User: The target is sorting nexin-15, a protein associated with endosomal trafficking. What site does this 63-residue minibinder face?

Target sequence: MSRKGKDEFRRLYTVSDPRTHPKGYTEYKVTAQFISKKNPEDIKEVVVWRRYSDFRRLHGDLAFTHRNLFRRLEEFPAFPRAQVFGRFEAAVIEERRKGAEDMLRFTVHIPALNNSPQLKEFFRVRGRPGGRWGPPSPPPPALPWSRGPLPAPRPL

Starting binder: SYSMKEKLQIIKDLLKYLRKNGIMTEDYYYRYDDAFDQFKDSNDPSDNEIIDEFIYYLRKFLQ

This is the structural model for those sequences.
């Protein structure tokens, strides 16, 4: 009868704090807040760190689910395309951050997406049982290679 | 034509050769290796064009 917790918590997603992982890719802090509607001071929070490919995979899964439920796929937010060159430019990093945040916030209003197993898996804290949250990785060292396009090939 | 998995292997082999022969620095090798995580599980047909252009770019270093 009662659909507990289901209608009693508001969800808020934030994507922030891009950082360079030691392996050289950009990671983003992804925060999911669950705020009790009955007691707004009761906030549960899950934090994970995810990279572009994680968001792209999630986007494909959610877009596919959305397409199956709705006939007009153009309503699901677009997500920035893959890039070999330029992916470390500040503008691309911010575009990807915003796209990821927009995608997650879109799911709040659609129960089928909000409850999808793909979204649950996206927020699973790997190697960390419940009760331990926060970033598992230390901040990566600064890398000098977050620059513009690659140089032209050099003659031998 | 080659699958995405096969193309990514071609790229890995090209990068290894270019690095070993001093044609490409460690910085560029590292940057390219990271790029391929975007494509290893790709279902987007447009990714093939991006990867084909990248293979073409890398082969220019062999001229």
């Amino acid at each position: 009868m009662s659909r507990k917790g289901k209608d009693e918590f508001r969800r808020l997603y934030t994507v922030s704090d891009p950082r360079t992982h030691p392996k050289g890719y950009t990671e983003y802090k992804v925060t999911a807040q669950f705020i009790s509607k009955k007691n707004p001071e009761d906030i549960k929070e899950v934090v994970v760190w995810r990279r572009y490919s994680d968001f792209r995979r999630l986007h494909g899964d959610l877009a596919f689910t959305h397409r199956n439920l709705f006939r007009r796929l153009e309503e699901f937010p677009a997500f920035p395309r893959a890039q070999v060159f330029g992916r470390f430019e500040a503008a691309v990093i911010e575009e990807r951050r915003k796209g990821a945040e927009d995608m997650l916030r879109f799911t709040v209003h659609i129960p089928a997406l909000n409850n999808s197993p793909q979204l649950k898996e996206f927020f699973r804290v790997r190697g960390r049982p419940g009760g331990r949250w926060g970033p598992p990785s230390p901040p990566p060292p600064a890398l000098p290679w977050s620059r513009g396009p690659l140089p032209a090939p050099r003659p031998l | 034509s080659y699958s995405m998995k096969e193309k990514l292997q071609i790229i890995k082999d090209l990068l290894k050769y270019l690095r070993k022969n001093g044609i490409m620095t460690e910085d560029y090798y590292y940057r390219y290796d990271d790029a391929f995580d975007q494509f290893k599980d790709s279902n987007d047909p447009s990714d093939n064009e991006i990867i084909d252009e990248f293979i073409y770019y890398l082969r220019k270093f062999l001229q």

Reply: The site has a basic region, including target Arg51, Arg56, Arg57 and Arg87, and a loop bearing hydrophobic Ala82, Val84 and Phe85. The binder meets it with its second and third helices and the loop between them. All structures and binding effects here are computed, and only experiments could confirm them.

User: Call the best design so far the template. What do the binder substitutions I23V and D34V do together?

Reply: Predicted binding is reduced, and the variant has no reliable placement. Binder Ile23, in a loop, makes no lasting target contact, whereas Asp34 in helix 2 rests against target Tyr25 and forms salt bridges with Arg51 and Arg87. Losing that charge is the likelier cause, though the pair cannot establish it.

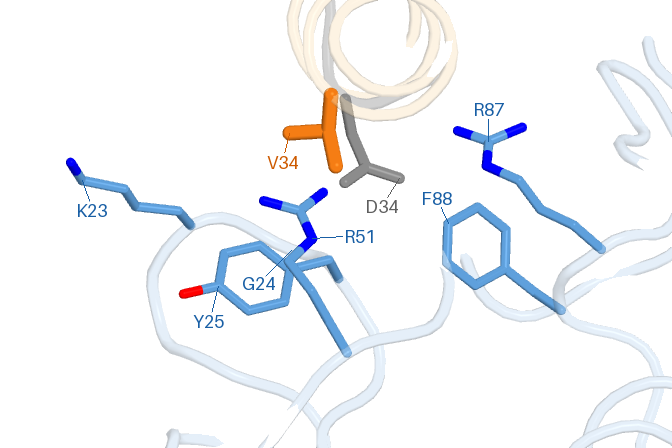
D34V is overlaid on the template's pose, with the old side chain gray, the new one orange, and target residues including Tyr25, Arg51 and Arg87 blue. The close-ups each come from a single predicted structure, whose polar contacts are dashed; the discussion ignores those that don't recur across predictions.

User: What about Y28E?

Reply: It ranks better and becomes the template. Binder Tyr28 in helix 2 lies against target Leu150 and Pro151, while the glutamate has no steady partner. The binder shifts, bringing its Ile50 onto target Val84 and taking its Phe54 off target Phe85. Extra negative charge may suit this basic site, but no new salt bridge explains the gain.

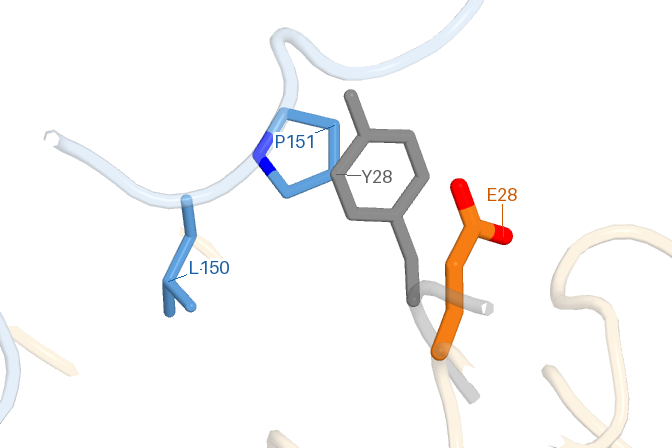
Y28E is shown beside target Leu150 and Pro151.

User: And D34V alone?

Reply: Predicted binding is greatly reduced, with no dependable pose. This isolates binder Asp34. Valine cannot pair with target Arg51 and Arg87, and it is also a poor fit for helices, so the substitution probably removes an electrostatic anchor without offering anything in return.

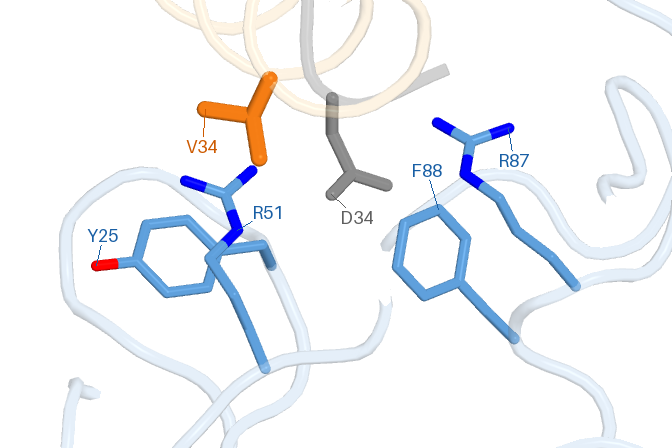
D34V is overlaid on the template's pose near target Tyr25, Arg51, Arg87 and Phe88.

User: How does Y32F fare?

Reply: Predicted binding is essentially unchanged, so the template keeps tyrosine. The pose moves, but neither ring at this helix 2 position holds a target contact, which suggests the hydroxyl matters little here.

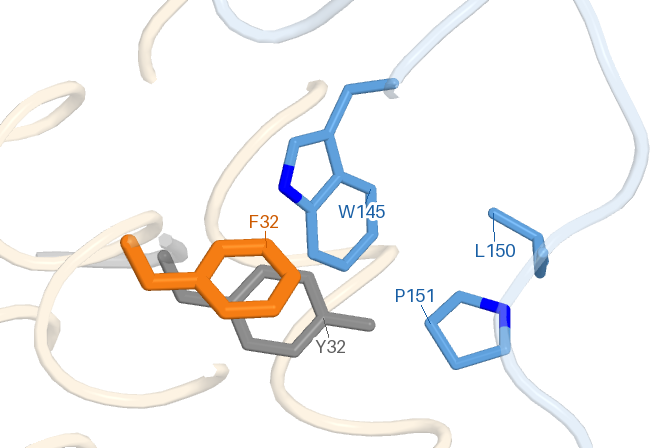
Y32F appears with target Trp145, Leu150 and Pro151.

User: What happens with A35D and Q63W?

Reply: The pair is computed to be strongly unfavorable, and the pose becomes uncertain. Binder Ala35 in helix 2 just grazes target Val84 and Arg87, while Gln63 at the binder's end has no stable contact. Aspartate may be too large or too polar beside the valine, but the tryptophan's effect is not separated out.

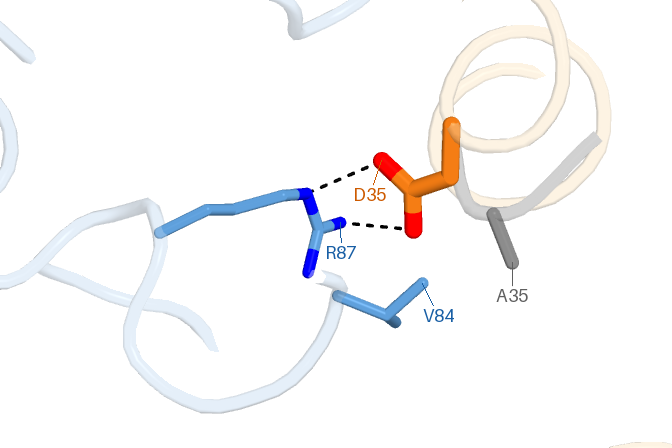
A35D is shown near target Val84 and Arg87.

User: What does Y30N do?

Reply: It ranks about the same and is not kept. Binder Tyr30 in helix 2 leans on target Lys23, which asparagine only brushes. Full contact between ring and lysine seems dispensable in this template.

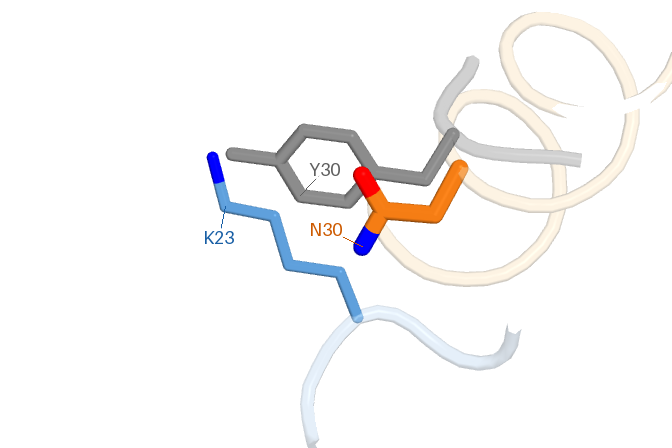
Y30N is drawn next to target Lys23.

User: How about E28F with R31L?

Reply: This variant ranks far worse and cannot be placed with confidence. Binder Arg31 in helix 2 touches target Trp145 and hydrogen-bonds through its backbone to target Arg87, while binder Glu28 has no fixed partner. Two charged side chains become hydrophobic at once, and either could be responsible.

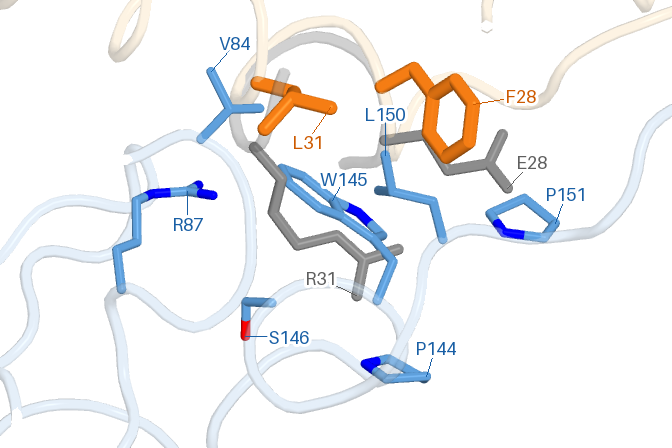
R31L and E28F appear with target Arg87, Trp145, Leu150 and Pro151.

User: And R31Y?

Reply: Predicted binding is improved, and the template now carries Y28E and R31Y. Binder Tyr31 keeps the backbone hydrogen bond to target Arg87 and exchanges Trp145 for packing against Phe85, Arg87, Phe88 and Leu150. As the pose adjusts, binder Tyr32 reaches target Phe85 and binder Asp34 settles against target Arg87. An aromatic ring plausibly suits these phenylalanines and the arginine better than another positive charge does.

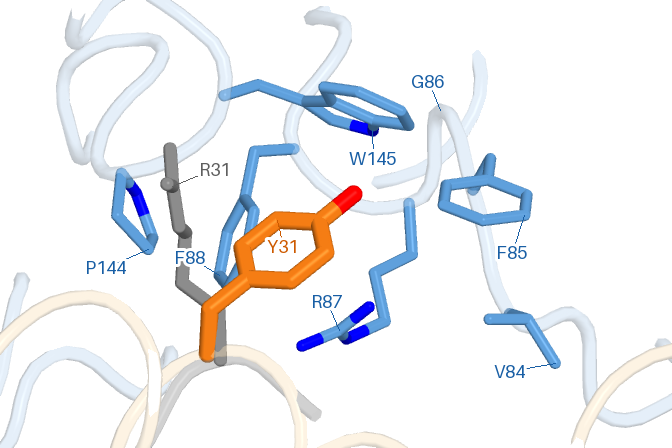
R31Y is shown among target Phe85, Arg87, Phe88 and Trp145.

User: What comes of Y31D plus I50M?

Reply: Predicted binding is sharply reduced, leaving no trustworthy pose. Aspartate removes the binder ring that lies against target Phe85 and Phe88. Methionine lengthens a helix 3 side chain that only skims target Ala82 and Val84. The lost ring is a reasonable suspect, though methionine may contribute.

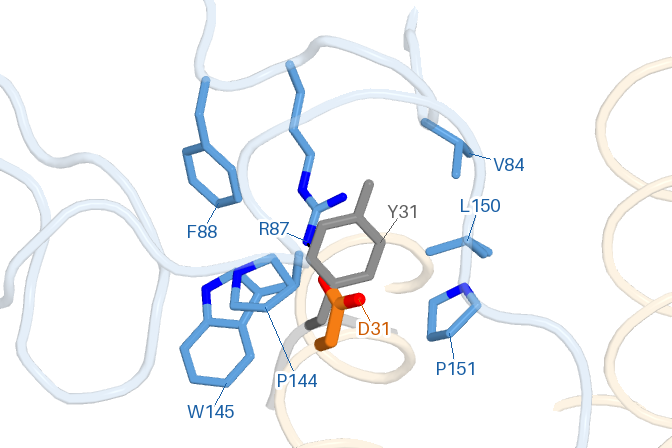
Y31D is drawn with target Val84, Arg87, Phe88 and Leu150.

User: How does K60Y compare?

Reply: It ranks worse. In the template, binder Lys60 in helix 3 lies against target Arg154, whereas tyrosine hardly reaches target Arg147. In the shifted pose, binder Tyr31 trades target Leu150 for Leu143, and binder Phe39 leaves target Val84. The cost may come from this wider rearrangement.

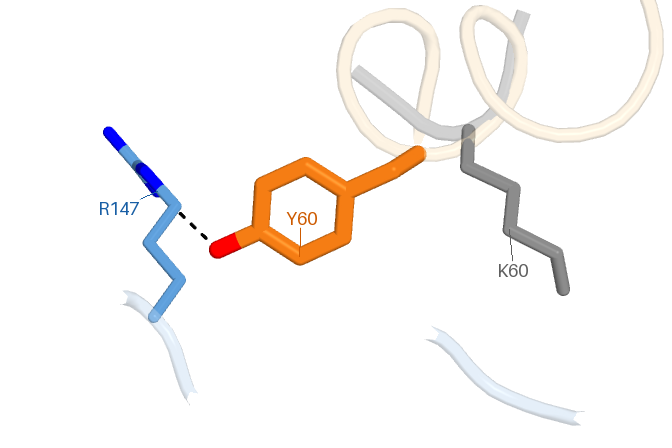
K60Y appears near target Arg147, with the old binder overlaid on the new pose.

User: What about F54Y?

Reply: It is computed to be unfavorable. This helix 3 residue keeps its contact with target Val84 and adds Leu150, Pro153 and a hydrogen bond to the Pro151 backbone. The binder moves and gains contacts elsewhere too, but its Tyr31 leaves target Leu150, its Asp34 loses packing with target Arg87, and its Gln38 loses a backbone hydrogen bond to target Arg56. Contacts with the target's proline-rich tail apparently do not repay that disturbance.

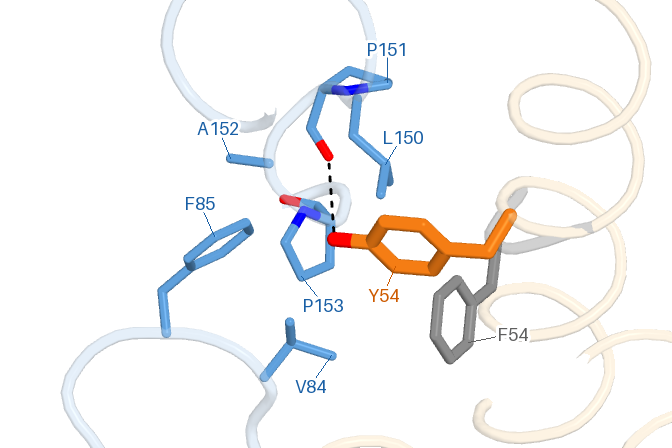
F54Y is shown with target Val84, Leu150, Pro151 and Pro153, with the old binder overlaid on the new pose.

User: And K40N with K60L?

Reply: The variant ranks far worse. Binder position 40, in a loop, has no steady contact either way, while position 60 moves from target Arg154 to Pro153. Helix 2 gains contacts with target Val84, but binder Tyr31, Asp34 and Tyr57 lose packing with target Leu150, Arg87 and Phe85, respectively. That repositioning may explain the drop, which cannot be assigned to either substitution.

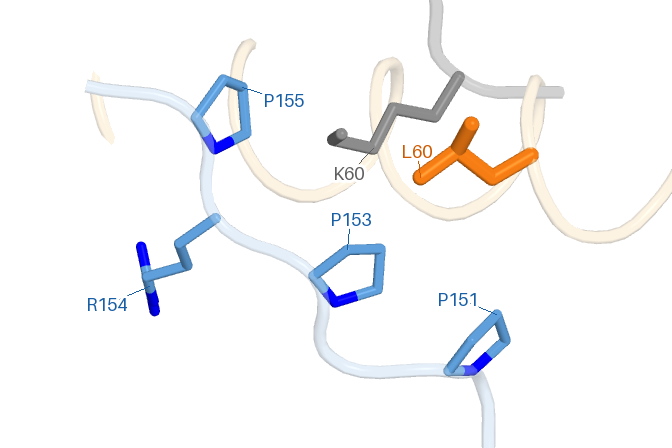
K60L is drawn beside target Pro153 and Arg154.

User: What do Y31L and D41E do?

Reply: Predicted binding is reduced. Binder Glu41 preserves the loop's salt bridge to target Arg57. Binder Leu31 retains the backbone hydrogen bond to target Arg87, but packs against Phe88 alone. Its narrower coverage is the more plausible cause, although other contacts change as well.

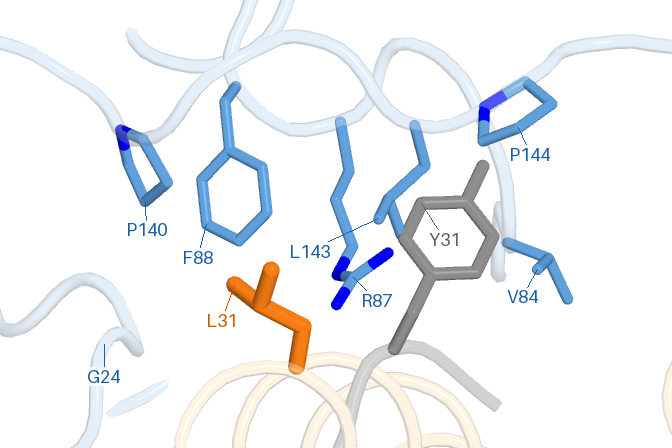
Y31L appears with target Val84, Arg87 and Phe88.

User: How do Y31R and A35L fare?

Reply: They are computed to be highly unfavorable, and no convincing pose emerges. Arginine reverses the earlier gain at binder position 31, while leucine adds bulk where binder Ala35 now sits against target Val84. Crowding there may compound the loss of the ring.

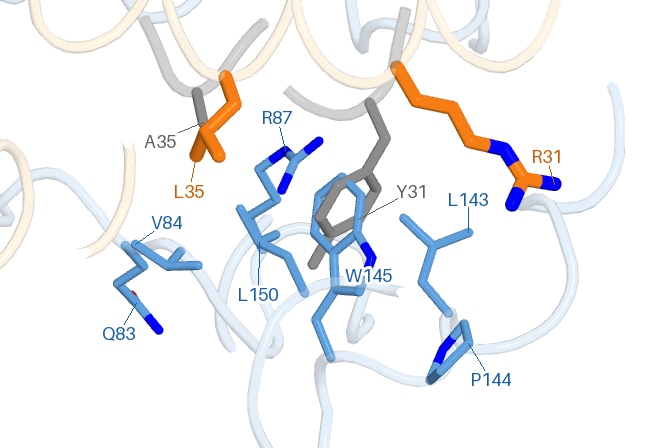
Y31R and A35L are shown near target Val84, Arg87 and Trp145.

User: What about Q38E with F54I?

Reply: This pair ranks worse. Binder Gln38 in helix 2 touches target Tyr52 and Ala82 and hydrogen-bonds with Arg56, Gln83 and Arg96. Glutamate forms salt bridges to target Arg87 and Arg96 but gives up Ala82 and Arg56. Binder Ile54 still meets target Val84, while binder Asp44 loses its salt bridge to target Arg56. New charge pairs evidently do not guarantee a gain, but neither substitution is isolated.

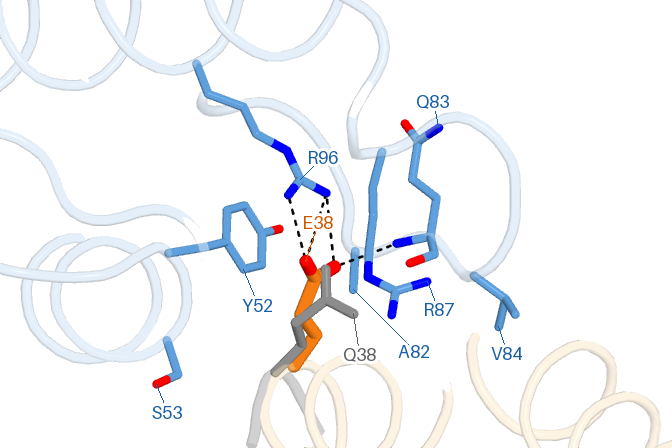
Q38E is drawn among target Tyr52, Ala82, Gln83, Arg87 and Arg96.

User: And Y31E?

Reply: Predicted binding is greatly reduced, and the placement is unresolved. Although target Arg87 is nearby, glutamate presumably cannot replace the binder ring's broad contact with target Phe85, Phe88 and Leu150. Even a basic site has patches that call for nonpolar surface.

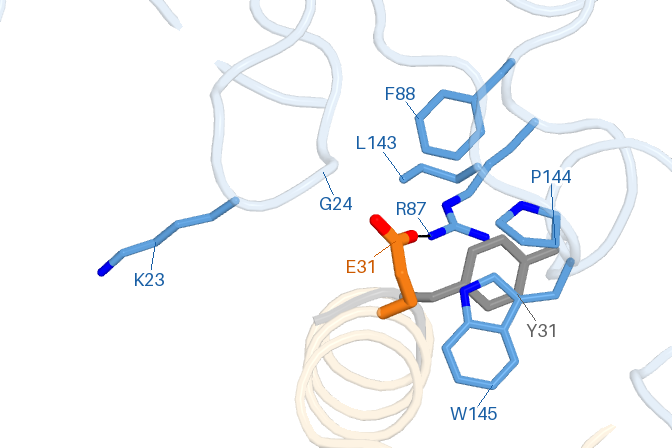
Y31E appears near target Arg87 and Phe88.

User: What does A35K do?

Reply: It ranks far worse, without a reliable pose. A long, charged side chain replaces the binder methyl group resting on target Val84. Together with the aspartate and leucine variants, this single substitution suggests there is room only for something small.

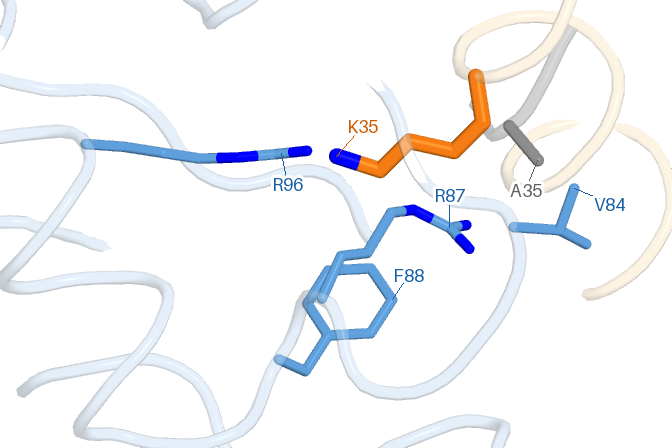
A35K is overlaid on the template's pose beside target Val84, Arg87, Phe88 and Arg96.

User: How about Y30S?

Reply: It is computed to be strongly unfavorable. Serine loses the contact with target Lys23, and the binder shifts. Despite some new contacts, its Tyr31, Asp44 and Tyr57 part from target Leu150, Arg56 and Phe85, respectively. Since asparagine is tolerated in an earlier template, ring loss alone is an incomplete explanation. Serine's small size or the changed surroundings may matter.

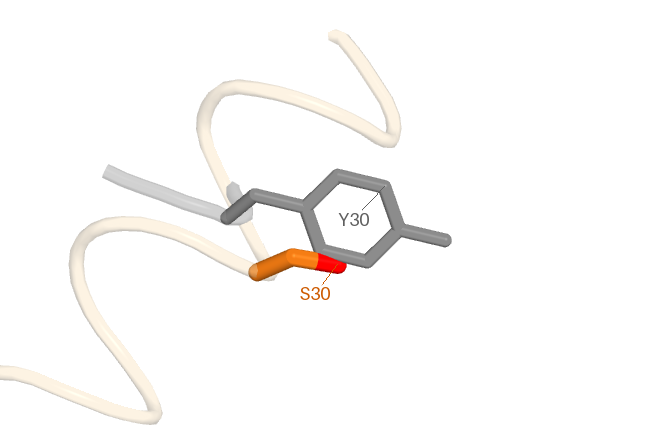
Y30S is shown with the old binder overlaid on the new pose and no target residue near enough to draw.

User: What happens with I50V and F54L?

Reply: Predicted binding is greatly improved, and this variant becomes the template. Binder Ile50 only grazes target Ala82 and Val84, whereas valine nestles against Ala82 and Gln83. Binder Leu54 keeps the contact with target Val84, and binder Glu53 joins it. Meanwhile, binder Ala35 and Phe39 lose their packing on that target loop. Smaller side chains may let helix 3 seat more closely, but the credit belongs to the pair.

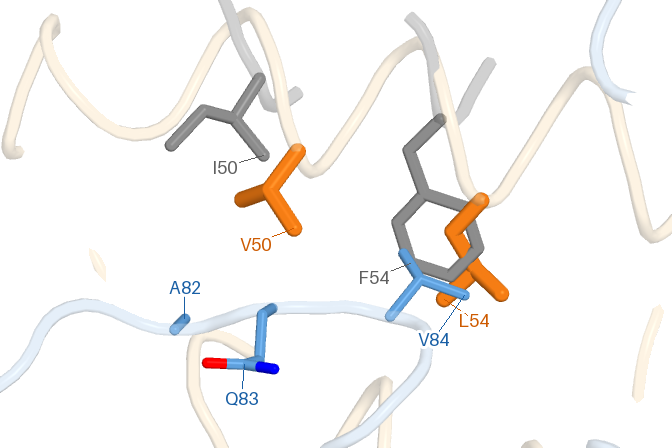
I50V and F54L are drawn with target Ala82, Gln83 and Val84.

User: Which design ranks best overall?

Reply: The one carrying Y28E, R31Y, I50V and F54L, which ranks far better than the start and has a confidently predicted interface.

Final binder: SYSMKEKLQIIKDLLKYLRKNGIMTEDEYYYYDDAFDQFKDSNDPSDNEVIDELIYYLRKFLQ

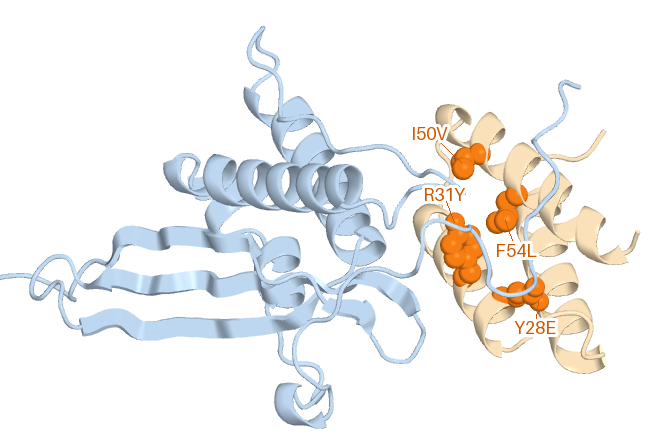
The whole final complex shows the target in pale blue, the binder in pale orange, and side chains that differ from the start as orange spheres.

User: What does this target want from a binder?

Reply: The predictions favor acidic side chains facing the target's arginines. Binder Asp34, paired with target Arg51 and Arg87, has the clearest support. Binder Asp37, Asp41 and Asp47 add salt bridges to target Arg51, Arg57 and Arg56, respectively, and binder Gln38 supplies hydrogen bonds, though none of these four is varied alone.

Against the target loop from Ala82 to Phe88, they favor an aromatic tyrosine at binder position 31, a small alanine at 35, and modest aliphatic side chains at 50 and 54 together, with binder Tyr32 and Tyr57 covering target Phe85. At binder position 28, glutamate is preferred to tyrosine.

In the binder, they argue against removing the charge at 34, placing an acid at 31, enlarging 35, using serine at 30, or putting tyrosine at 54 or 60. Added contacts are best judged by what happens to the whole pose, since several variants gain them and still rank worse.